# A nanobody at the phenylalanine loop of a DUF3081 protein

A phenylalanine, flanked by aspartates on a loop, marked the site studied here. The target was a DUF3081 domain-containing protein from Colwelliaceae, possibly a single domain of it. Every structure and outcome below was computed, so all are predictions rather than measurements.

Target sequence: MQNSFDLKTCLMAYNKIIDYGEKDGEVYRLNGFSAWSDFDGYHCFIQYRTVLLTLMFHGKYALDYELKDDLTQFEKHLVKFVSH

Starting nanobody: EVQLVESGGGLVQTGDSLRLSCAASGSNLRLSTWAWFRQAPGKQRELVARVIGANYTDYADFAKVRFTISRDTAKQTVYLQMSSLRPEDTAVYYCAVDVGGHNYWGQGTQVTVSS

Here is the predicted structure of the unmutated complex.
Amino acid sequence: MQNSFDLKTCLMAYNKIIDYGEKDGEVYRLNGFSAWSDFDGYHCFIQYRTVLLTLMFHGKYALDYELKDDLTQFEKHLVKFVSH
Amino acid sequence: EVQLVESGGGLVQTGDSLRLSCAASGSNLRLSTWAWFRQAPGKQRELVARVIGANYTDYADFAKVRFTISRDTAKQTVYLQMSSLRPEDTAVYYCAVDVGGHNYWGQGTQVTVSS
């Protein structure tokens, strides 16, 4: 199930990285997160280690990960990140 | 550094099919986004199709029915299968890869569709 947290939380994280992160080329970095956008700006990405979160239109997002433990760590760090 | 090599372009007739390939060398591309763009003379470059991560695909409206993007992660290769080609599909087709926000572009391959 890829709906362990809502799109609003993902968007808050993305905006926080963009607003407060350090820009390196087209990528913003903060607290181990990286954020950037697709070639034409249609999709936004958040990466933490080996996990990629893709923000899509119409209230959707997707997660790409190898191991469930990697996803669990991503979720834990994302929730903490957004709470501060 | 990532190098992209496109192949499969050429001159074909209306109604033909072509399969474009784009092979990458270099970095680990597991979490990459691959895309095909095209640019016809005098026009802006436009998205044809993309594949994000393992399985998410997205297509331009003109491509949804006639074109299919796919990737082979083991070969670090992406394909564009084009069917029912029309003269308006004539363009240089570019492969692009985004790896962690770093964009890499191929040199392009010419596709020409005669009537």

Numbering runs sequentially along each chain, without an antibody scheme. The phenylalanine, target F39, lay against the binder's A35, F37, A96, D98, N103 and W105. The binder's three variable loops, CDR1 to CDR3, also met neighboring target strands. Each variant carried swaps in the binder and was compared with the working design, the best so far.

## The acidic loop

The first variant was L31A/R50S/D98E. L31 had rested on target T50, L52 and D64, R50 had formed salt bridges with target D38 and D40, and D98 had hydrogen-bonded to target W36, close to the like-charged D38. Predicted affinity hardly moved, and the starting design stayed. In a shifted pose, A31 and S50 lost nearly all contact, while E98 kept both the bond and the repulsion. A new hydrogen bond from binder T33 to target D38 may have offset some losses.

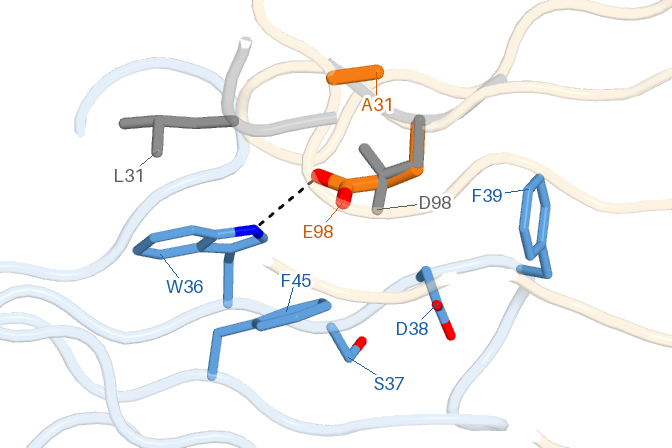
D98E and L31A near target W36, D38 and F39, with the old binder laid onto the new pose (old side chains gray, new orange, target blue). Here and below, any dashes link polar atoms that lie close in one sampled model; only those that persist from model to model count as bonds in the text.

A35E/R50L/D98F changed the same salt-bridging arginine and two residues touching target F39. Computed binding fell sharply, and the model could not place the binder reliably. Adding an acid while removing a positive charge probably suited this acidic loop poorly.

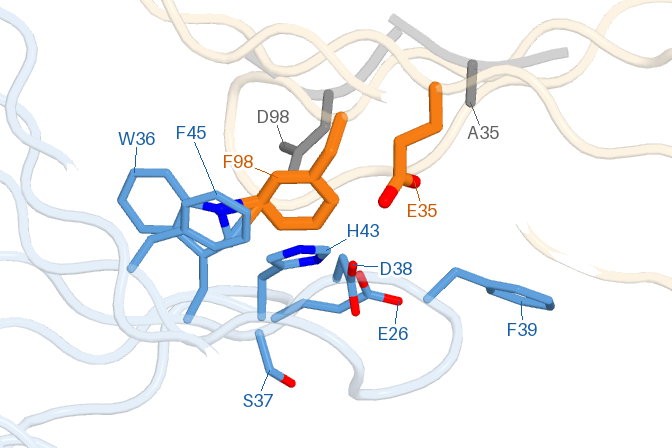
D98F and A35E beside target W36, D38 and F39.

In I52L/G53A/D98N, I52 had lain against target H43, F45 and T54, G53 had grazed target D64, and D98 was the acid near target D38. Predicted affinity was higher, and this became the working design. Binder L52 met target H43 and M56, and A53 settled against D64. N98 kept the bond to target W36 and added one to the S37 backbone. An amide can hydrogen-bond without repelling an acid, a plausible benefit, although the swaps were not separated.

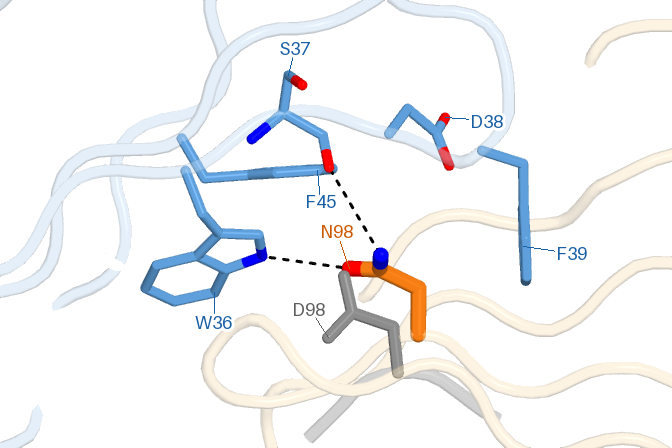
D98N with target W36, S37, D38 and F39.

## The strand surface and its margins

L31M/L52R/Y56L altered hydrophobic contacts: binder L31 with target Q47, T50, L52 and D64, binder L52 with target H43 and M56, and binder Y56 with M56. By the model, binding became much less likely, and no dependable pose emerged. Arginine may have been costly to bury there.

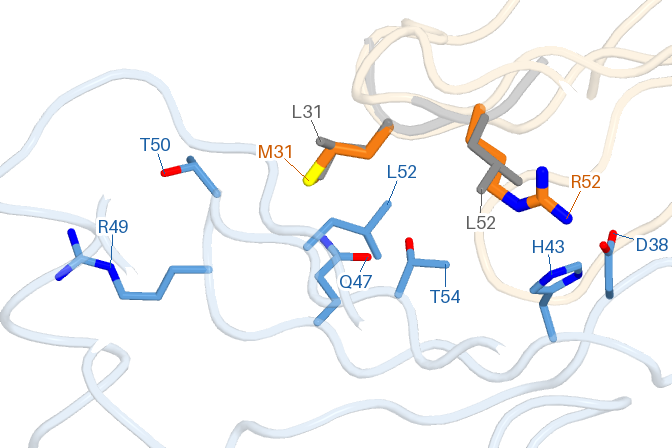
L31M and L52R near target H43, Q47, T50 and L52.

Next came A54P/N103D. A54 had skimmed target A62, L63 and D64, while N103 had touched target F39. The variant ranked worse. P54 leaned on target D64 and D103 still met F39, so lost packing was not the evident cause. Proline may have constrained CDR2, or the added acid may have been unwelcome near the target's aspartates.

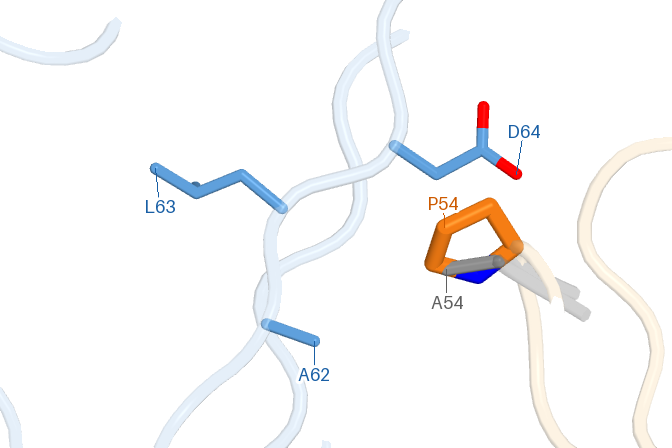
A54P beside target A62, L63 and D64.

A35P/D58N replaced an alanine against target F39 and an aspartate at the fringe of target Y42 and H43. Computed binding went down. N58 made fuller contact with that pair, but P35 left F39, and binder N98 lost both F39 and its bond to target S37. Proline, lacking a backbone NH, may have disturbed the strand supporting these contacts.

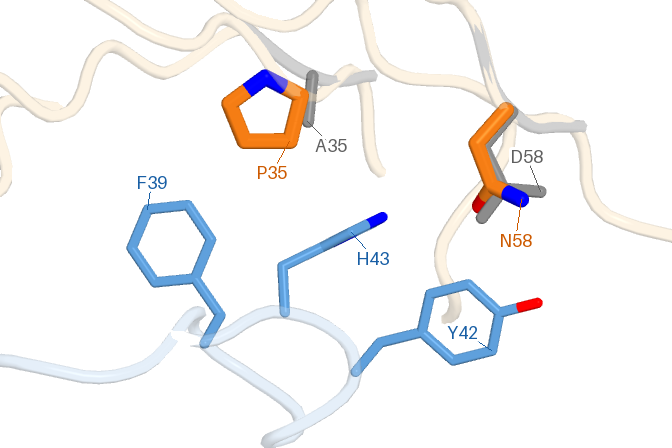
D58N and A35P with target F39, Y42 and H43.

D58W/G101D paired that fringe position with a glycine that brushed target E26, V27 and W36. These swaps were expected to reduce affinity greatly, and the binder's placement became uncertain. Crowding by tryptophan and repulsion from target E26 were both possible.

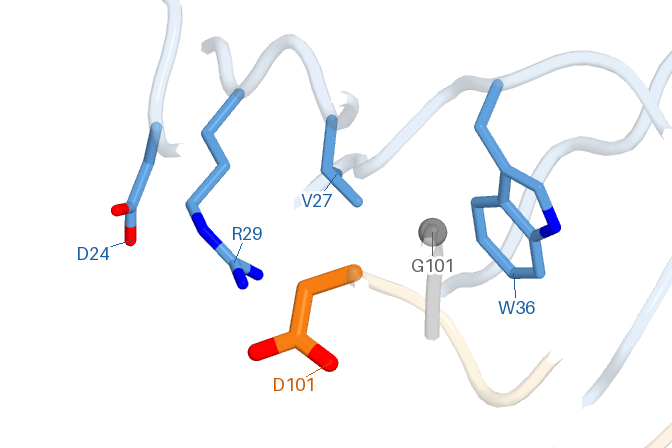
G101D near target D24, V27, R29 and W36.

D58Y/G100I again enlarged the residue beside target Y42 and H43, along with a glycine just reaching target V27 and W36. Predicted affinity was far lower. Y58 packed against H43 and I100 against W36, but binder N98 lost its bond to target S37, and binder L31 left target D64. The added bulk apparently displaced established contacts.

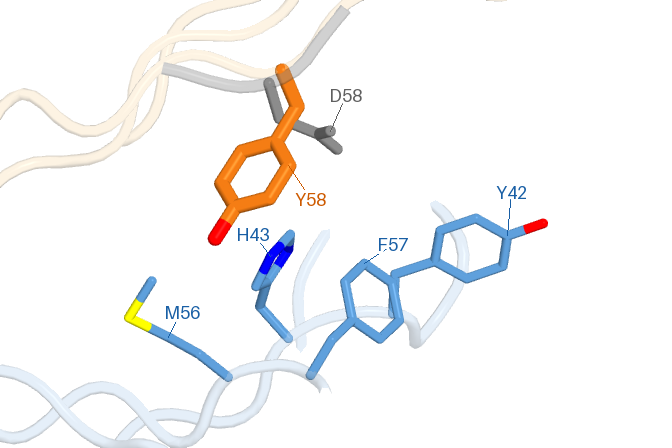
D58Y with target Y42, H43, M56 and F57.

## Around target D64 and Q47

In L31Y/A53R, both original residues had touched target D64, with L31 also covering target Q47, T50 and L52. The variant ranked far worse. Y31 hydrogen-bonded to the T50 backbone and R53 formed a salt bridge with D64, yet binder R30 lost those same interactions, and binder W105 left target F39. The new side chains seemed to compete for partners already engaged.

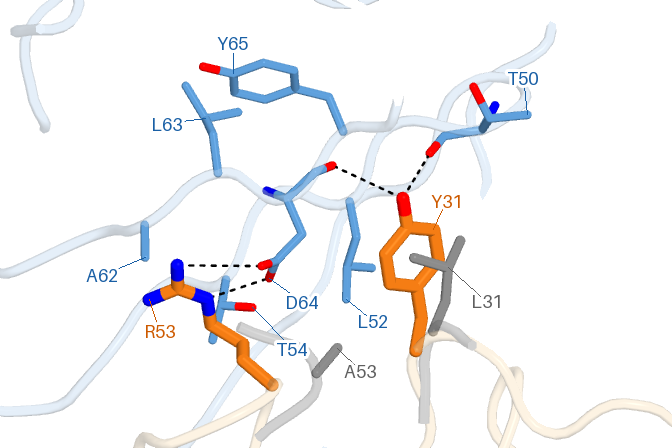
L31Y and A53R near target T50, L52, A62 and D64.

A54S/Y56I changed the alanine skimming target A62 to D64 and the tyrosine resting on target M56. Computed binding went up, and both swaps were carried forward. S54 made only slight contact, I56 stayed on M56, and binder R30 and L31 let go of target D64. Isoleucine is a reasonable partner for methionine, but the contacts did not explain the gain.

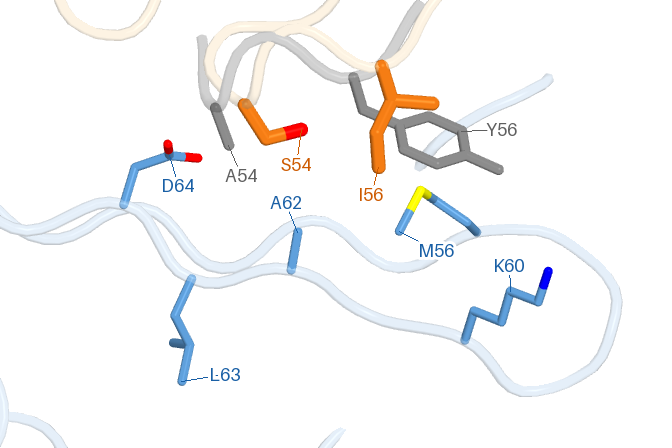
Y56I and A54S with target M56, A62 and D64.

L31F/G100Y/G101E enlarged the leucine on target Q47 and L52 and the glycines near target V27 and W36. Predicted affinity dropped steeply. Contacts nevertheless grew: F31 added target T50 and V51, Y100 lay on V27 and W36 and hydrogen-bonded to Q47, and E101 met V27. Losing the flexible glycines may have strained CDR3, or E101 may have been repelled by target E26.

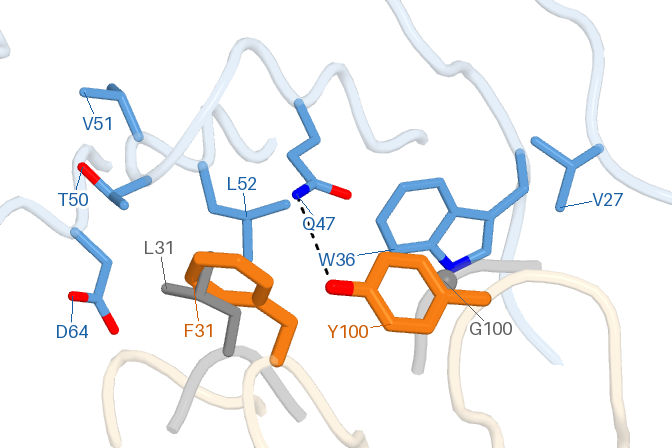
L31F and G100Y near target V27, W36, Q47 and L52.

In R30K/D58P/G100F, R30 had bonded to the target's T50 backbone and paired with its E66, while D58 and G100 had only glanced off the surface. The model found binding far less likely and gave no trustworthy pose. Lysine keeps the charge but lacks arginine's broad hydrogen-bonding group, though either companion swap could have been responsible.

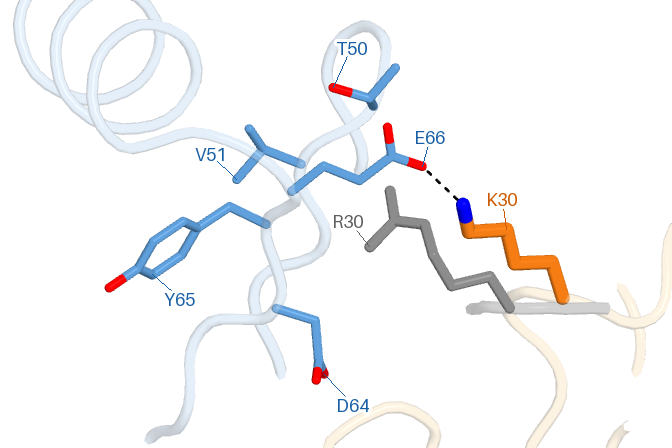
R30K beside target T50, D64 and E66.

## Beside the phenylalanine

W34M/H102R involved CDR1 and CDR3 residues with no persistent target contact. The variant ranked better and became the working design. Neither new side chain engaged the target steadily, although binder L31 regained target T50. An indirect effect on loop shape or overall charge was possible, but the contacts left the cause open.

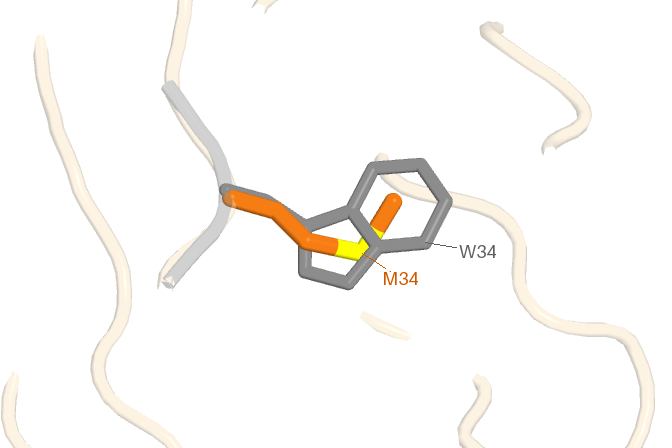
W34M, with no target residue near enough to be drawn.

T33A/N103D trimmed a threonine that grazed target F39 and F45 and again replaced the asparagine on F39. Computed binding went down markedly. Both positions kept their contacts, while binder L31 traded target T50 for D64 and binder R30 again paired with D64. Both variants containing N103D had now ranked worse, suggesting that the acid was unfavorable, though it was never tested alone.

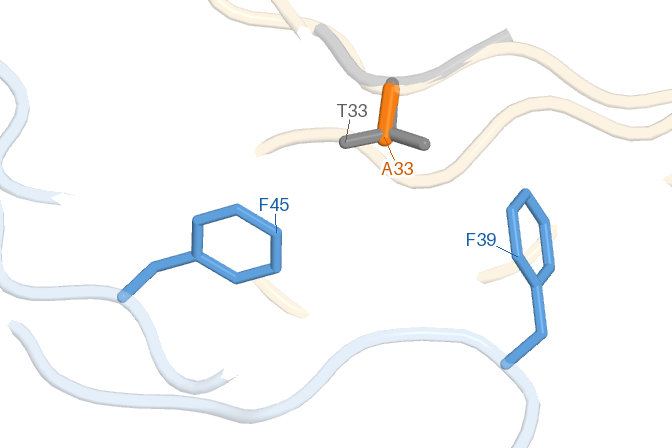
T33A with target F39 and F45.

A35Y/G100T enlarged the alanine on target F39 and the glycine near target V27 and W36. Predicted affinity was about level, and the working design stood. Y35 hydrogen-bonded to target D38 while keeping F39, and T100 bonded to target Q47. These gains may have been canceled as binder S54 and N98 lost hydrogen bonds to target D64 and S37, respectively.

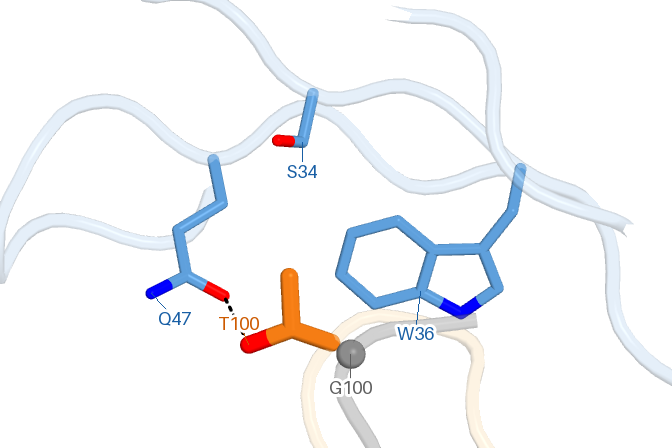
G100T near target S34, W36 and Q47.

R30G/L52F/N98K replaced the binder's arginine on target T50 and E66, its leucine on target H43, and its asparagine bonded to target W36 and S37. A large reduction in affinity was expected, with no reliable pose. Removing polar anchors on both sides of the site was a plausible cause.

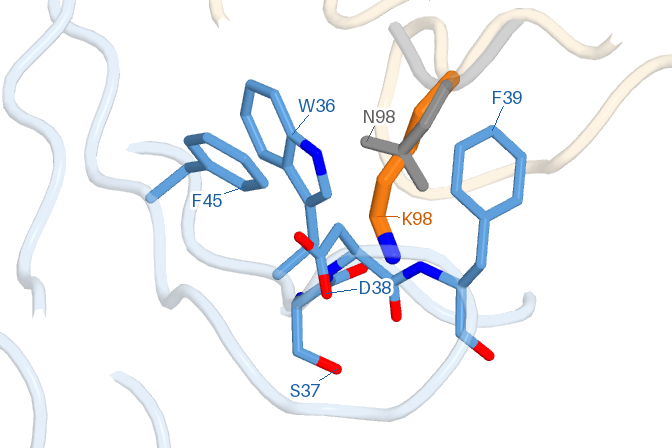
N98K near target W36, S37 and D38, with the variant laid onto the earlier design's pose.

L52V/S54K/N98L revisited that leucine and asparagine, plus the serine whose backbone bonded to target D64. Predicted affinity was lower. V52 kept target H43 and K54 kept the backbone bond, while L98 lay against target W36, D38 and F39 without hydrogen bonds. Those missing bonds offered one possible explanation.

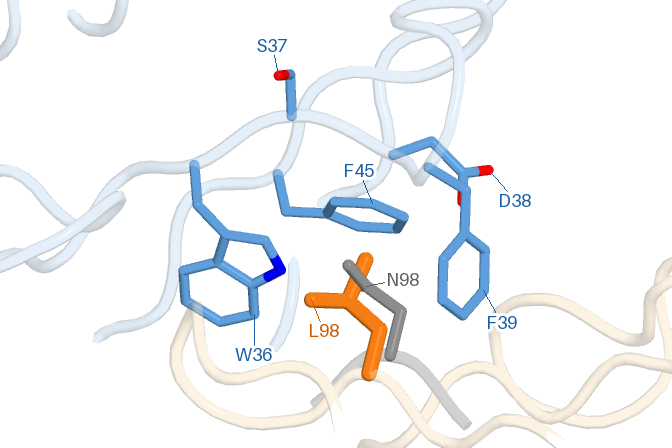
N98L with target W36, S37, D38 and F39.

T33V/N98L combined the same asparagine swap with a change to the threonine grazing target F39 and F45. Computed binding was essentially unchanged, and the working design was kept. V33 packed against both rings, L98 again lacked hydrogen bonds, and binder S54 lost its bond to target D64. The bonds from position 98 thus appeared dispensable here, perhaps because hydrophobic packing compensated.

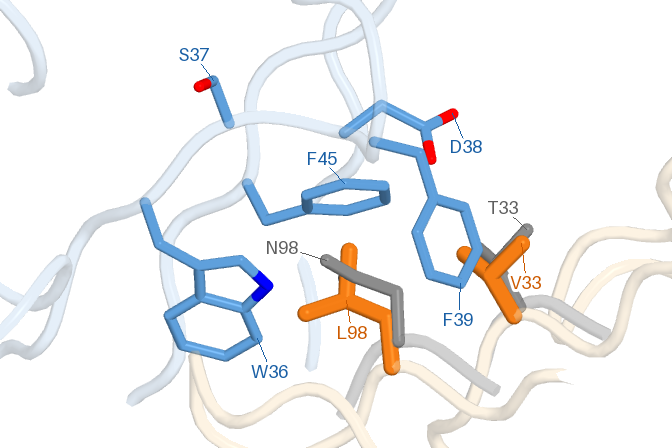
N98L and T33V near target W36, F39 and F45.

## The whole interface

The best design overall carried W34M/I52L/G53A/A54S/Y56I/D98N/H102R. Its predicted affinity was far higher than at the start, and its interface was modelled with confidence.

Final nanobody: EVQLVESGGGLVQTGDSLRLSCAASGSNLRLSTMAWFRQAPGKQRELVARVLASNITDYADFAKVRFTISRDTAKQTVYLQMSSLRPEDTAVYYCAVNVGGRNYWGQGTQVTVSS

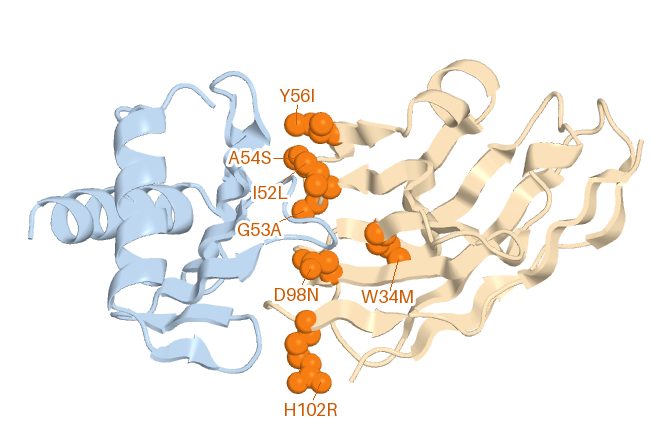
The final complex, with the target pale blue, the binder pale orange and the side chains changed from the start as orange spheres.

The predictions favored enclosing target F39 with the binder's small A35 and A96, aromatic F37 and W105, and neutral N98 and N103. Asparagine at 98 supplied hydrogen bonds to target W36 and S37 without charge, although leucine was tolerated alongside V33.

On the flanks, the favored design used binder R50 against target D38 and D40, and R30 against target E66 and the T50 backbone, though one shifted pose managed without these R50 and R30 interactions. Medium aliphatic side chains suited the strands: binder L31 on target Q47, T50 and L52, binder L52 on target H43, and I56 on target M56. The backbone of binder S54 held target D64.

The model disfavored variants with new acids at binder positions 35, 101 or 103, prolines at 35, 54 or 58, aromatics at 31 or 58, or large residues at 100. Because swaps always came in groups, these patterns remained inferences. Extra contacts alone did not raise predicted affinity, particularly when existing ones were displaced.